Designing a minibinder against a Bacteroidota ABM domain-containing protein

The surface covered by the binder lay across helices, strands and a proline-containing loop of the target, an ABM domain-containing protein from Bacteroidota. It presented a mixture of nonpolar side chains, polar and charged groups, and exposed backbone. The binder was a helical miniprotein of 86 residues. Every structure and outcome here came from prediction, and none from measurement.

Target sequence: MKTLHLLFFALFTVLLSCNSDSKENLVVFVKYKTQPNKNIDAVVALKTLIGEVEKEEHFKQIKMYIDPNDNSNILLYEEWEDESYYKNEHMKTEHLQKFIGESSTFLAGPPEISFWKLNTVYE

Starting binder sequence: VSPKQAEIRALFRRAYAGDPNAVPEAVRRFPYEDQVEAINAVYSDTNAEIDLIGSSELKREQDEAITQLLWTVIWEGAKRKIELQQ

Co-folded model of the target and the binder:
């Protein structure tokens, strides 16, 4: 009886310890499609936006990728230390809303957005 | 819930389900604040359904869809404002 409770309590303690380590960062992929001949304008605007985003609390990293076969395709890899901040506060920032509003002049539409978590690194 | 709120929420339920015409219609007919309120209402309603099911995959898909809706609302609103100024 107590042995089963100790085993369950030890398993619960291990799970709490794993959960109390570091919070896993949120990974966001953002795929932009630019209007024809607007790829440079989009990159310039994105660099301006990222300059403000770097100052945000919980910002970790952004990597910008350009499709080598079609420069109208731009991929951002974003990493954030707080998922709730990204989803609830980042979207409300003045600099992001300004970028979204201006982006209708150089994007073909809203981006594709997906949420991920790092599982494993192979080196 | 007012009749206006019910109408806006129905548009954003269509948008959440993938209707590409629903956000442009909502932007033409209603102010931004009502659009955001409707997105929040759809989020709240789908949260209750997902909590009942208990699926982490549905929760992730919900969060992606809601983020996408807010982006689309702001983008479509700005596009329309520019078009009306021309």
């Amino acid at each position: 009886m107590k042995t089963l409770h100790l085993l369950f309590f030890a398993l619960f303690t291990v799970l709490l310890s794993c959960n109390s380590d570091s919070k896993e960062n949120l990974v966001v992929f953002v795929k932009y499609k630019t209007q024809p001949n607007k790829n440079i304008d989009a990159v310039v605007a994105l660099k301006t936006l990222i300059g403000e985003v770097e100052k945000e609390e919980h910002f970790k990293q952004i990597k910008m990728y350009i499709d080598p076969n079609d420069n109208s395709n731009i991929l951002l890899y974003e990493e954030w230390e707080d998922e709730s901040y990204y989803k609830n506060e980042h979207m409300k920032t003045e600099h992001l809303q300004k970028f979204i509003g201006e982006s209708s002049t150089f994007l073909a539409g809203p981006p594709e957005i997906s949420f991920w978590k790092l599982n494993t690194v192979y080196e | 819930v007012s009749p206006k709120q019910a109408e806006i929420r129905a548009l954003f339920r269509r948008a959440y389900a993938g209707d590409p015409n629903a956000v442009p219609e909502a932007v033409r007919r209603f102010p931004y604040e009502d659009q955001v309120e409707a997105i929040n209402a759809v989020y709240s309603d789908t949260n209750a359904e997902i909590d009942l099911i208990g699926s982490s995959e549905l929760k992730r898909e919900q969060d992606e869809a809601i983020t996408q809706l807010l982006w689309t609302v702001i983008w479509e609103g700005a596009k329309r404002k520019i078009e009306l100024q021309q």

Each mutant carried one or more replacements in the binder and was compared with the current lead, the best design up to that point. The starting design was the first lead.

1. Q68V+A78L+I82H ranked far worse than the starting design. Binder Q68, in helix 4, had hydrogen-bonded to the backbone of target P111 and I113, whereas valine could only rest against I113. Further along the helix, L78 met target G101 as alanine had, and H82 gave up a faint touch on target S104 and T105. The lost hydrogen bonds were a plausible cost, although the replacements were not separated.

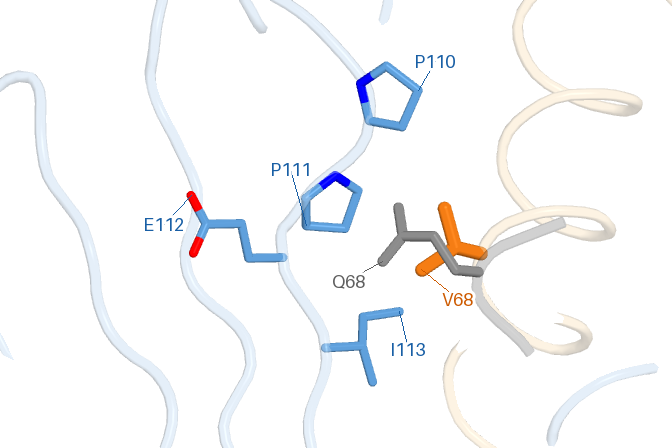
Q68V beside target P110, P111, E112 and I113, with the old side chain gray, the new one orange and the target's residues blue. The close-ups each come from a single predicted structure, whose polar contacts are dashed; the text follows the consensus of the predictions, so the two can differ.

2. A78G was expected to be a stronger binder and became the current lead. Removing the methyl group from this helix 4 position left it only grazing target G101, and binder T67 lost contact with target M91. Glycine usually destabilizes a helix, and these reduced contacts did not explain the gain.

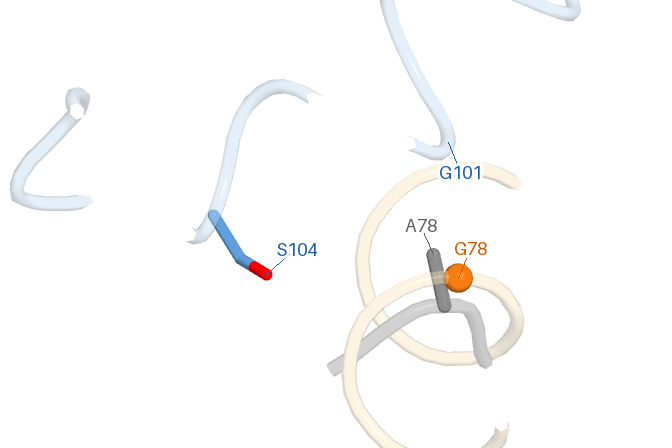
A78G shown with target G101 and S104.

3. Y32F+T72H+K81A was inferior by the score. Binder Y32, in helix 3, had brushed target Q97, but the pose shifted and F32 lay against target L6, while binder L70 reached target V14. Both of these target residues belong to the hydrophobic N-terminal stretch. In helix 4, H72 kept threonine's contact with target P110, and position 81 had no lasting contact before or after. The altered placement may have been the problem, but it could not be traced to one replacement.

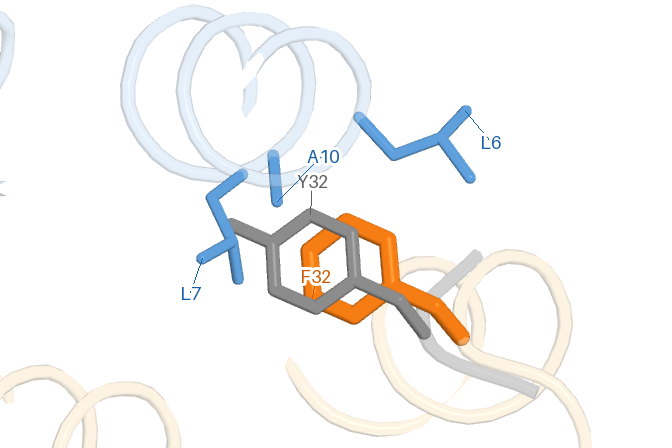
Y32F near target L6, L7 and A10, with the old binder laid onto the new pose.

4. R60I+W71V+W75D was far less likely to bind, by the model, which could no longer place the binder reliably. All three positions lay in helix 4. Binder R60 had leaned on target F115, and W71 had nestled among target Y32, M91, F99, I100, P110, P111 and I113. Binder W75 had covered target S103, S104, G109 and P110, hydrogen-bonding to S103. A small valine and a charged aspartate probably could not stand in for those broad rings.

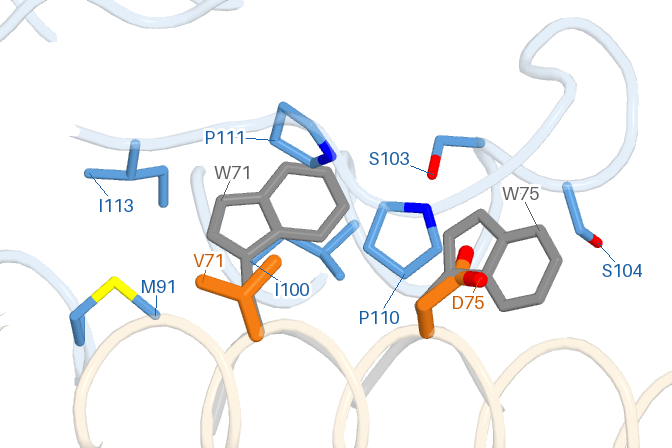
W71V+W75D laid onto the earlier design's pose, among target M91, I100, S103, S104, P110, P111 and I113.

5. D63Q+G78A+K79D ranked about level with the current lead and was not kept. Neutral Q63, in helix 4, lost aspartate's salt bridge to target K87 but also removed a negative charge from beside target E83. Binder A78 regained contact with target G101, and D79 met target S104 as lysine had. Elsewhere, binder N40 and Y43 gained hydrogen bonds, while W71 lost contact with target M91 and P110. Gains and losses may have cancelled.

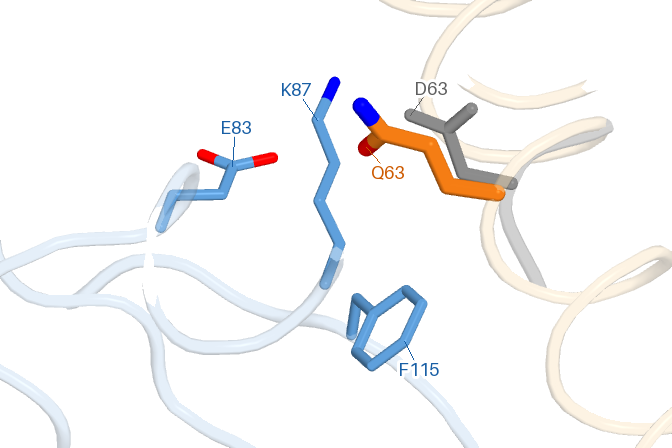
D63Q shown with target E83, K87 and F115.

6. With Y32L, the model predicted a weaker binder. The binder's tyrosine in helix 3 had only skimmed target Q97, and the shorter leucine made no persistent contact. So small a change at the interface offered little explanation, though the ring may have helped support the binder's own fold.

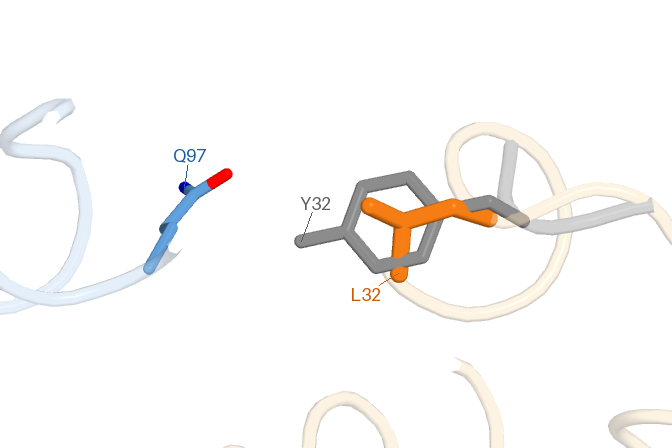
Y32L beside target Q97.

7. Q68F ranked worse. The glutamine's hydrogen bonds to the backbone of target P111 and I113 gave way to a phenyl ring resting on target P110. Because this replacement came alone, it supported the reading of the first mutant: exposed backbone here seemed to favor a polar partner, which neither phenylalanine nor valine could supply.

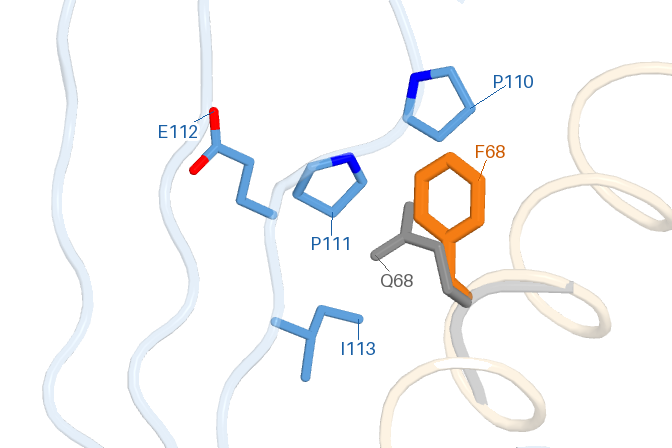
Q68F alongside target P110, P111, E112 and I113.

8. R9Q+P31G+T72V was superior by the score, and all three replacements joined A78G in the current lead. Position 9, in helix 1, and position 31, in a loop, had no regular contact with the target in either form. In helix 4, V72 stayed against target P110, exchanging threonine's hydroxyl for a methyl group that may better suit proline's nonpolar ring. Helix 3 also engaged further: binder N40 met target K92 and hydrogen-bonded to target Q97, and binder Y43 bonded to the backbone of target K87. Binder L70 and W71, however, lost packing against target M91. No single replacement could be credited.

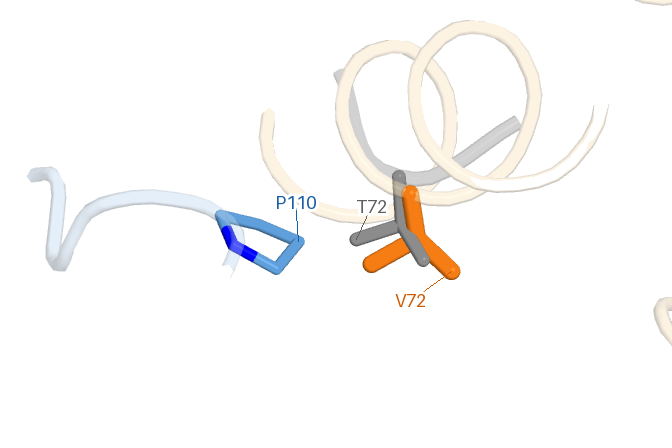
T72V next to target P110.

9. D63S was expected to be a far weaker binder. Serine still touched target K87 and F115 but could not form aspartate's salt bridge with the lysine. Binder D51 lost its own salt bridge to target K87, binder N47 lost contact with the same residue, and the hydrogen bond from binder S44 to target K92 disappeared. In this background, the damage to the polar network apparently outweighed any relief of repulsion from target E83.

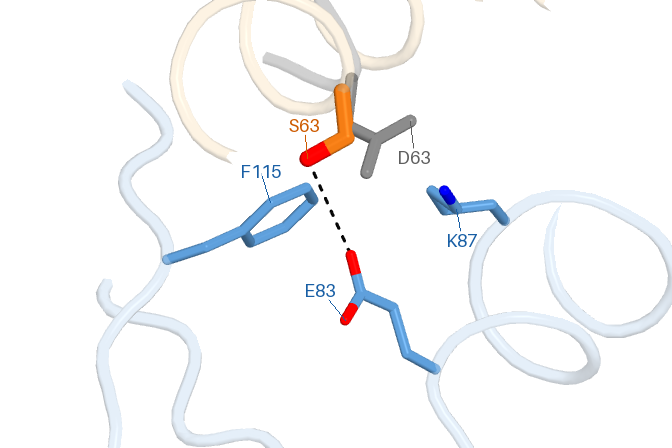
D63S among target E83, K87 and F115.

10. T67P ranked far worse. Binder T67 had sat within helix 4 against target M91, I113 and F115, and with proline there the model found no dependable arrangement of the complex. Proline lacks the backbone amide hydrogen that a helix needs, so it probably distorted the segment carrying most of the interface.

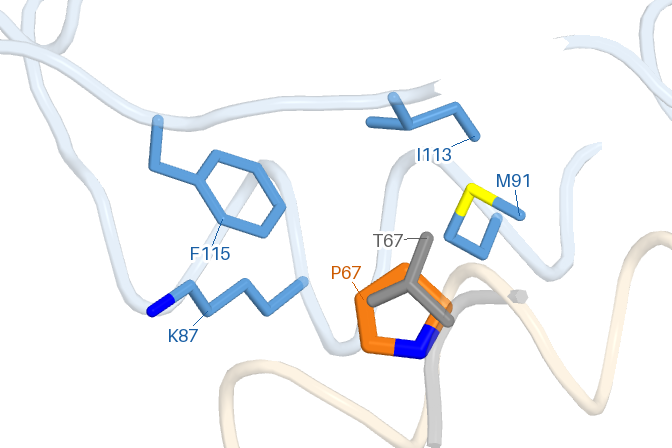
T67P shown with target K87, M91, I113 and F115.

11. By the model, Y43K+L70A+I82F was far less likely to bind. Binder Y43, in helix 3, had lain against target K87, M91 and K92 and hydrogen-bonded to the K87 backbone, while L70 and I82 in helix 4 made only glancing contacts. The mutant's placement was too uncertain to read new contacts. Putting a lysine between two target lysines, at the expense of an aromatic ring, was a likely but unisolated cause.

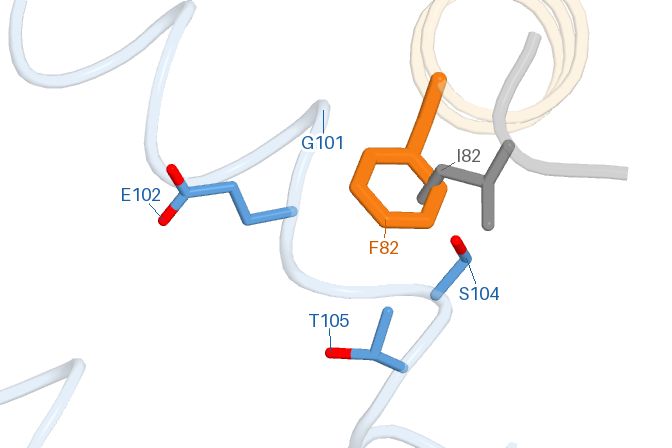
I82F near target G101, E102, S104 and T105.

12. W71N was far inferior by the score. The tryptophan had occupied a largely hydrophobic patch formed by target Y32, F99, I100, L107, P110, P111 and I113, which the small, polar asparagine scarcely reached. The binder shifted, picking up contacts with target I100 and I113 but losing the hydrogen bonds made by its own N40 and Y43. This single replacement suggested that the large ring anchored the whole pose.

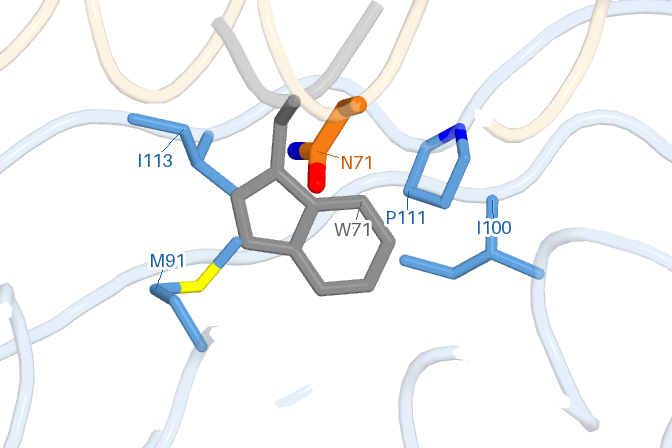
W71N with target M91, I100, P111 and I113, the old binder being laid onto the new pose.

13. T46V+D63S+W75F ranked better, and all three replacements were carried into the current lead. Position 46, in helix 3, stayed out of steady contact. Binder F75 covered target S103, S104, G109 and P110 as tryptophan had, so a smaller ring appeared sufficient. Binder S63 now hydrogen-bonded to target K87, although the salt bridges from binder D63 and D51 to that lysine, and from binder K59 to target E83, were gone. D63S alone had ranked far worse, so one or both companions presumably offset or altered its effect. The contacts did not show how.

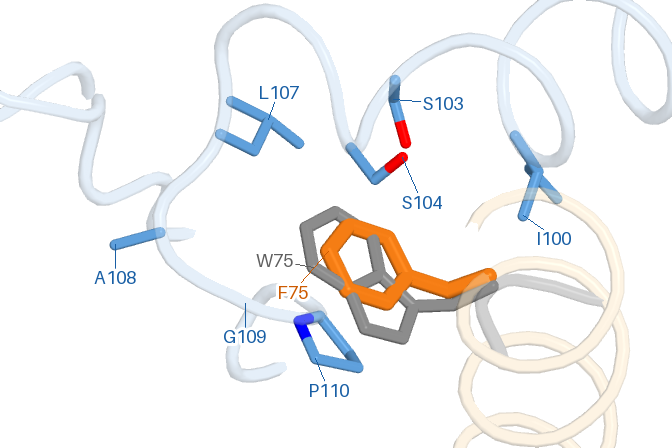
W75F beside target I100, S103, S104 and the loop from L107 to P110.

14. The model expected R60W+L70S+F75Y, all in helix 4, to be a far weaker binder. W60 spread beyond arginine's contact with target F115 to target L26, E83 and K117, and Y75 hydrogen-bonded to the backbone of target L107 and G109. S70 kept only a slight touch on target M91. Despite further gains in helix 3, binder W71 lost contact with target L107 and P110, and binder Y43 lost its backbone hydrogen bond. New contacts at the edges may have come at the expense of the central fit.

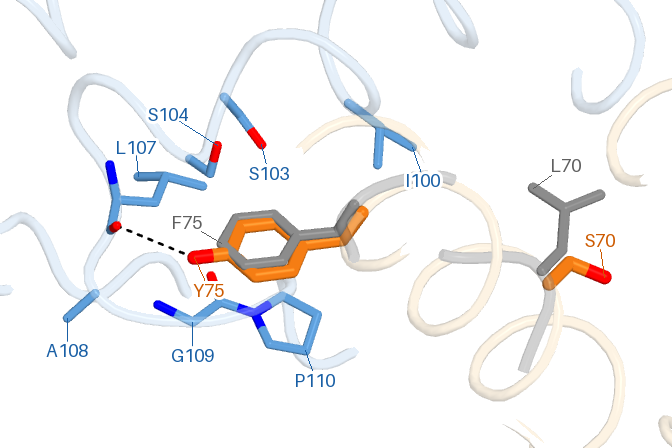
F75Y+L70S shown with target I100, S103, S104 and L107 through P110.

15. L70W ranked worse. Leucine had just reached target M91, Q97 and I100 from helix 4, whereas tryptophan pressed against all of them and target L96. At the same time, binder N40 and Y43 both lost contact with target K92. The added bulk may have eased helix 3 away from the target, costing more than the new packing returned.

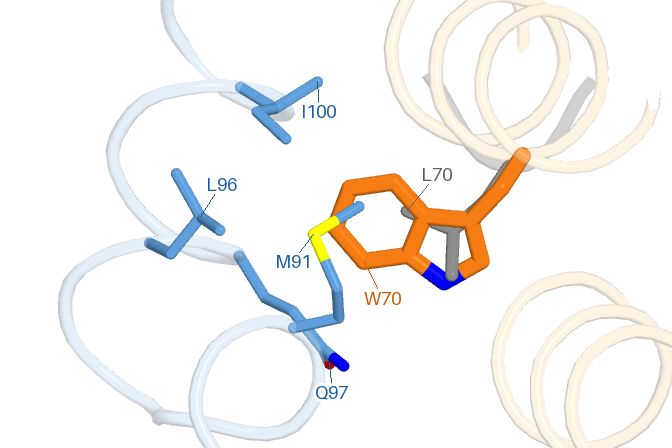
L70W among target M91, L96, Q97 and I100.

16. Y43Q+L70Q+I82F was, by the score, far inferior to the current lead. Neither glutamine held a contact with the target, so helix 3 lost the tyrosine's grip on target K87, M91 and K92. Binder F82 settled against target T105 and Q68 gained a backbone hydrogen bond to target I113, but binder W71 parted from target L107 and P110. As in mutant 11, losing Y43 was a reasonable suspect, though positions 70 and 82 changed both times.

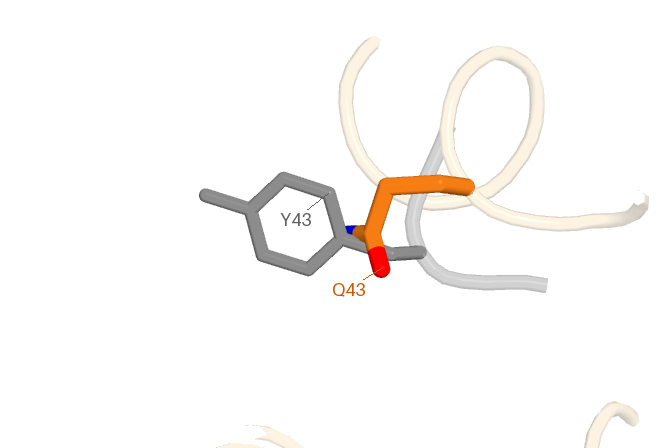
Y43Q with the old binder laid onto the new pose and no target residue close enough to be drawn.

17. S63E+I74H+F75H, again all in helix 4, was far less likely to bind, according to the model. E63 restored a salt bridge to target K87, and H74 kept isoleucine's contacts with target Q97 and I100. H75 left target G109 and P110 for I100 and G101 and hydrogen-bonded to target S104. Binder N40 and Y43 also lost target K92. Polar imidazoles may have been poor substitutes beside the target's isoleucine and proline, but the separate effects remained unknown.

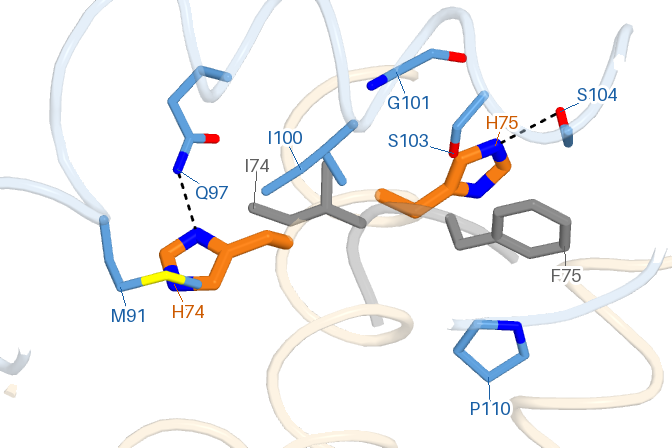
F75H+I74H with target M91, Q97, I100, G101, S103, S104 and P110.

18. F75Y ranked about the same as the current lead, which was retained. The ring stayed on target S104, G109 and P110 but lost S103, while its hydroxyl bonded to the backbone of target L107 and G109. Those bonds may only have repaid the cost of taking polar groups out of water. The result also suggested that the decline in mutant 14 came from R60W, L70S or the combination.

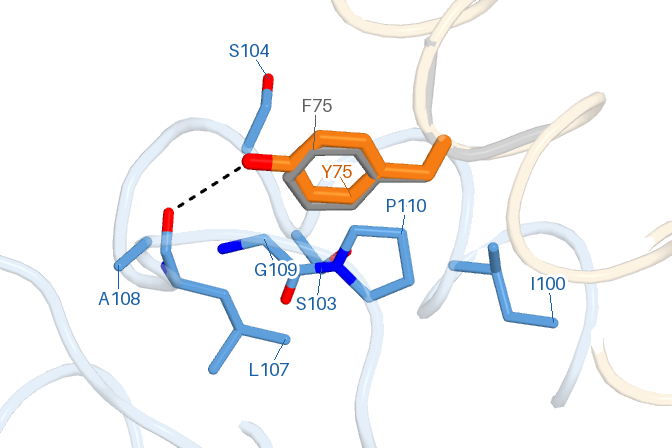
F75Y beside target I100, S103, S104, L107, A108, G109 and P110.

The best design overall was mutant 13, which differed from the start by R9Q+P31G+T46V+D63S+T72V+W75F+A78G. It ranked far better than the starting design, and its interface was predicted with confidence.

Final binder sequence: VSPKQAEIQALFRRAYAGDPNAVPEAVRRFGYEDQVEAINAVYSDVNAEIDLIGSSELKREQSEAITQLLWVVIFEGGKRKIELQQ

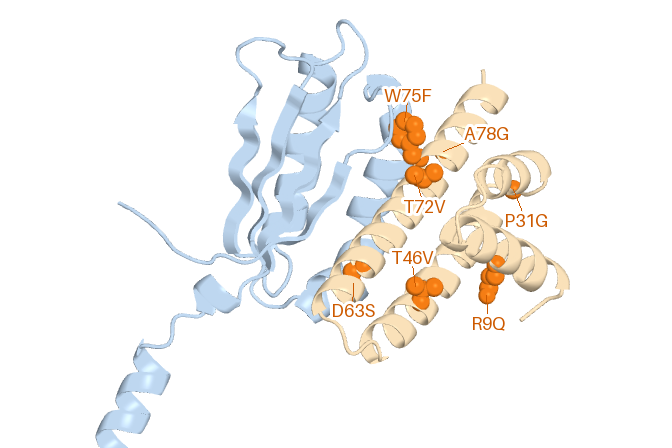
The whole final complex, with the target pale blue, the binder pale orange and the side chains that differ from the start as orange spheres.

The predictions favored an unbroken helix 4 with a large hydrophobic anchor, W71, in the patch around target F99, I100 and I113. Binder T67, V72 and I74 packed around it, while R60 and E64 met target F115. Position 68 was best served by a side chain able to hydrogen-bond to the target backbone at P111. Position 75 suited an aromatic ring over target G109 and P110, with phenylalanine and tyrosine about equal, and glycine outranked alanine at position 78 when changed alone. On helix 3, the favored design kept an aromatic Y43 and polar N40 and S44 against target K87, M91, K92 and Q97. The choice between aspartate and serine at binder position 63 depended on the surrounding sequence.

The predictions disfavored proline at binder position 67, a small polar residue at 71, a nonpolar one at 68, tryptophan at 70 and leucine at 32. Less certainly, because other replacements came with them, they disfavored losing Y43, histidines at 74 and 75, and aspartate at 75. Added contacts generally went unrewarded when W71 or helix 3 lost part of its hold on the target.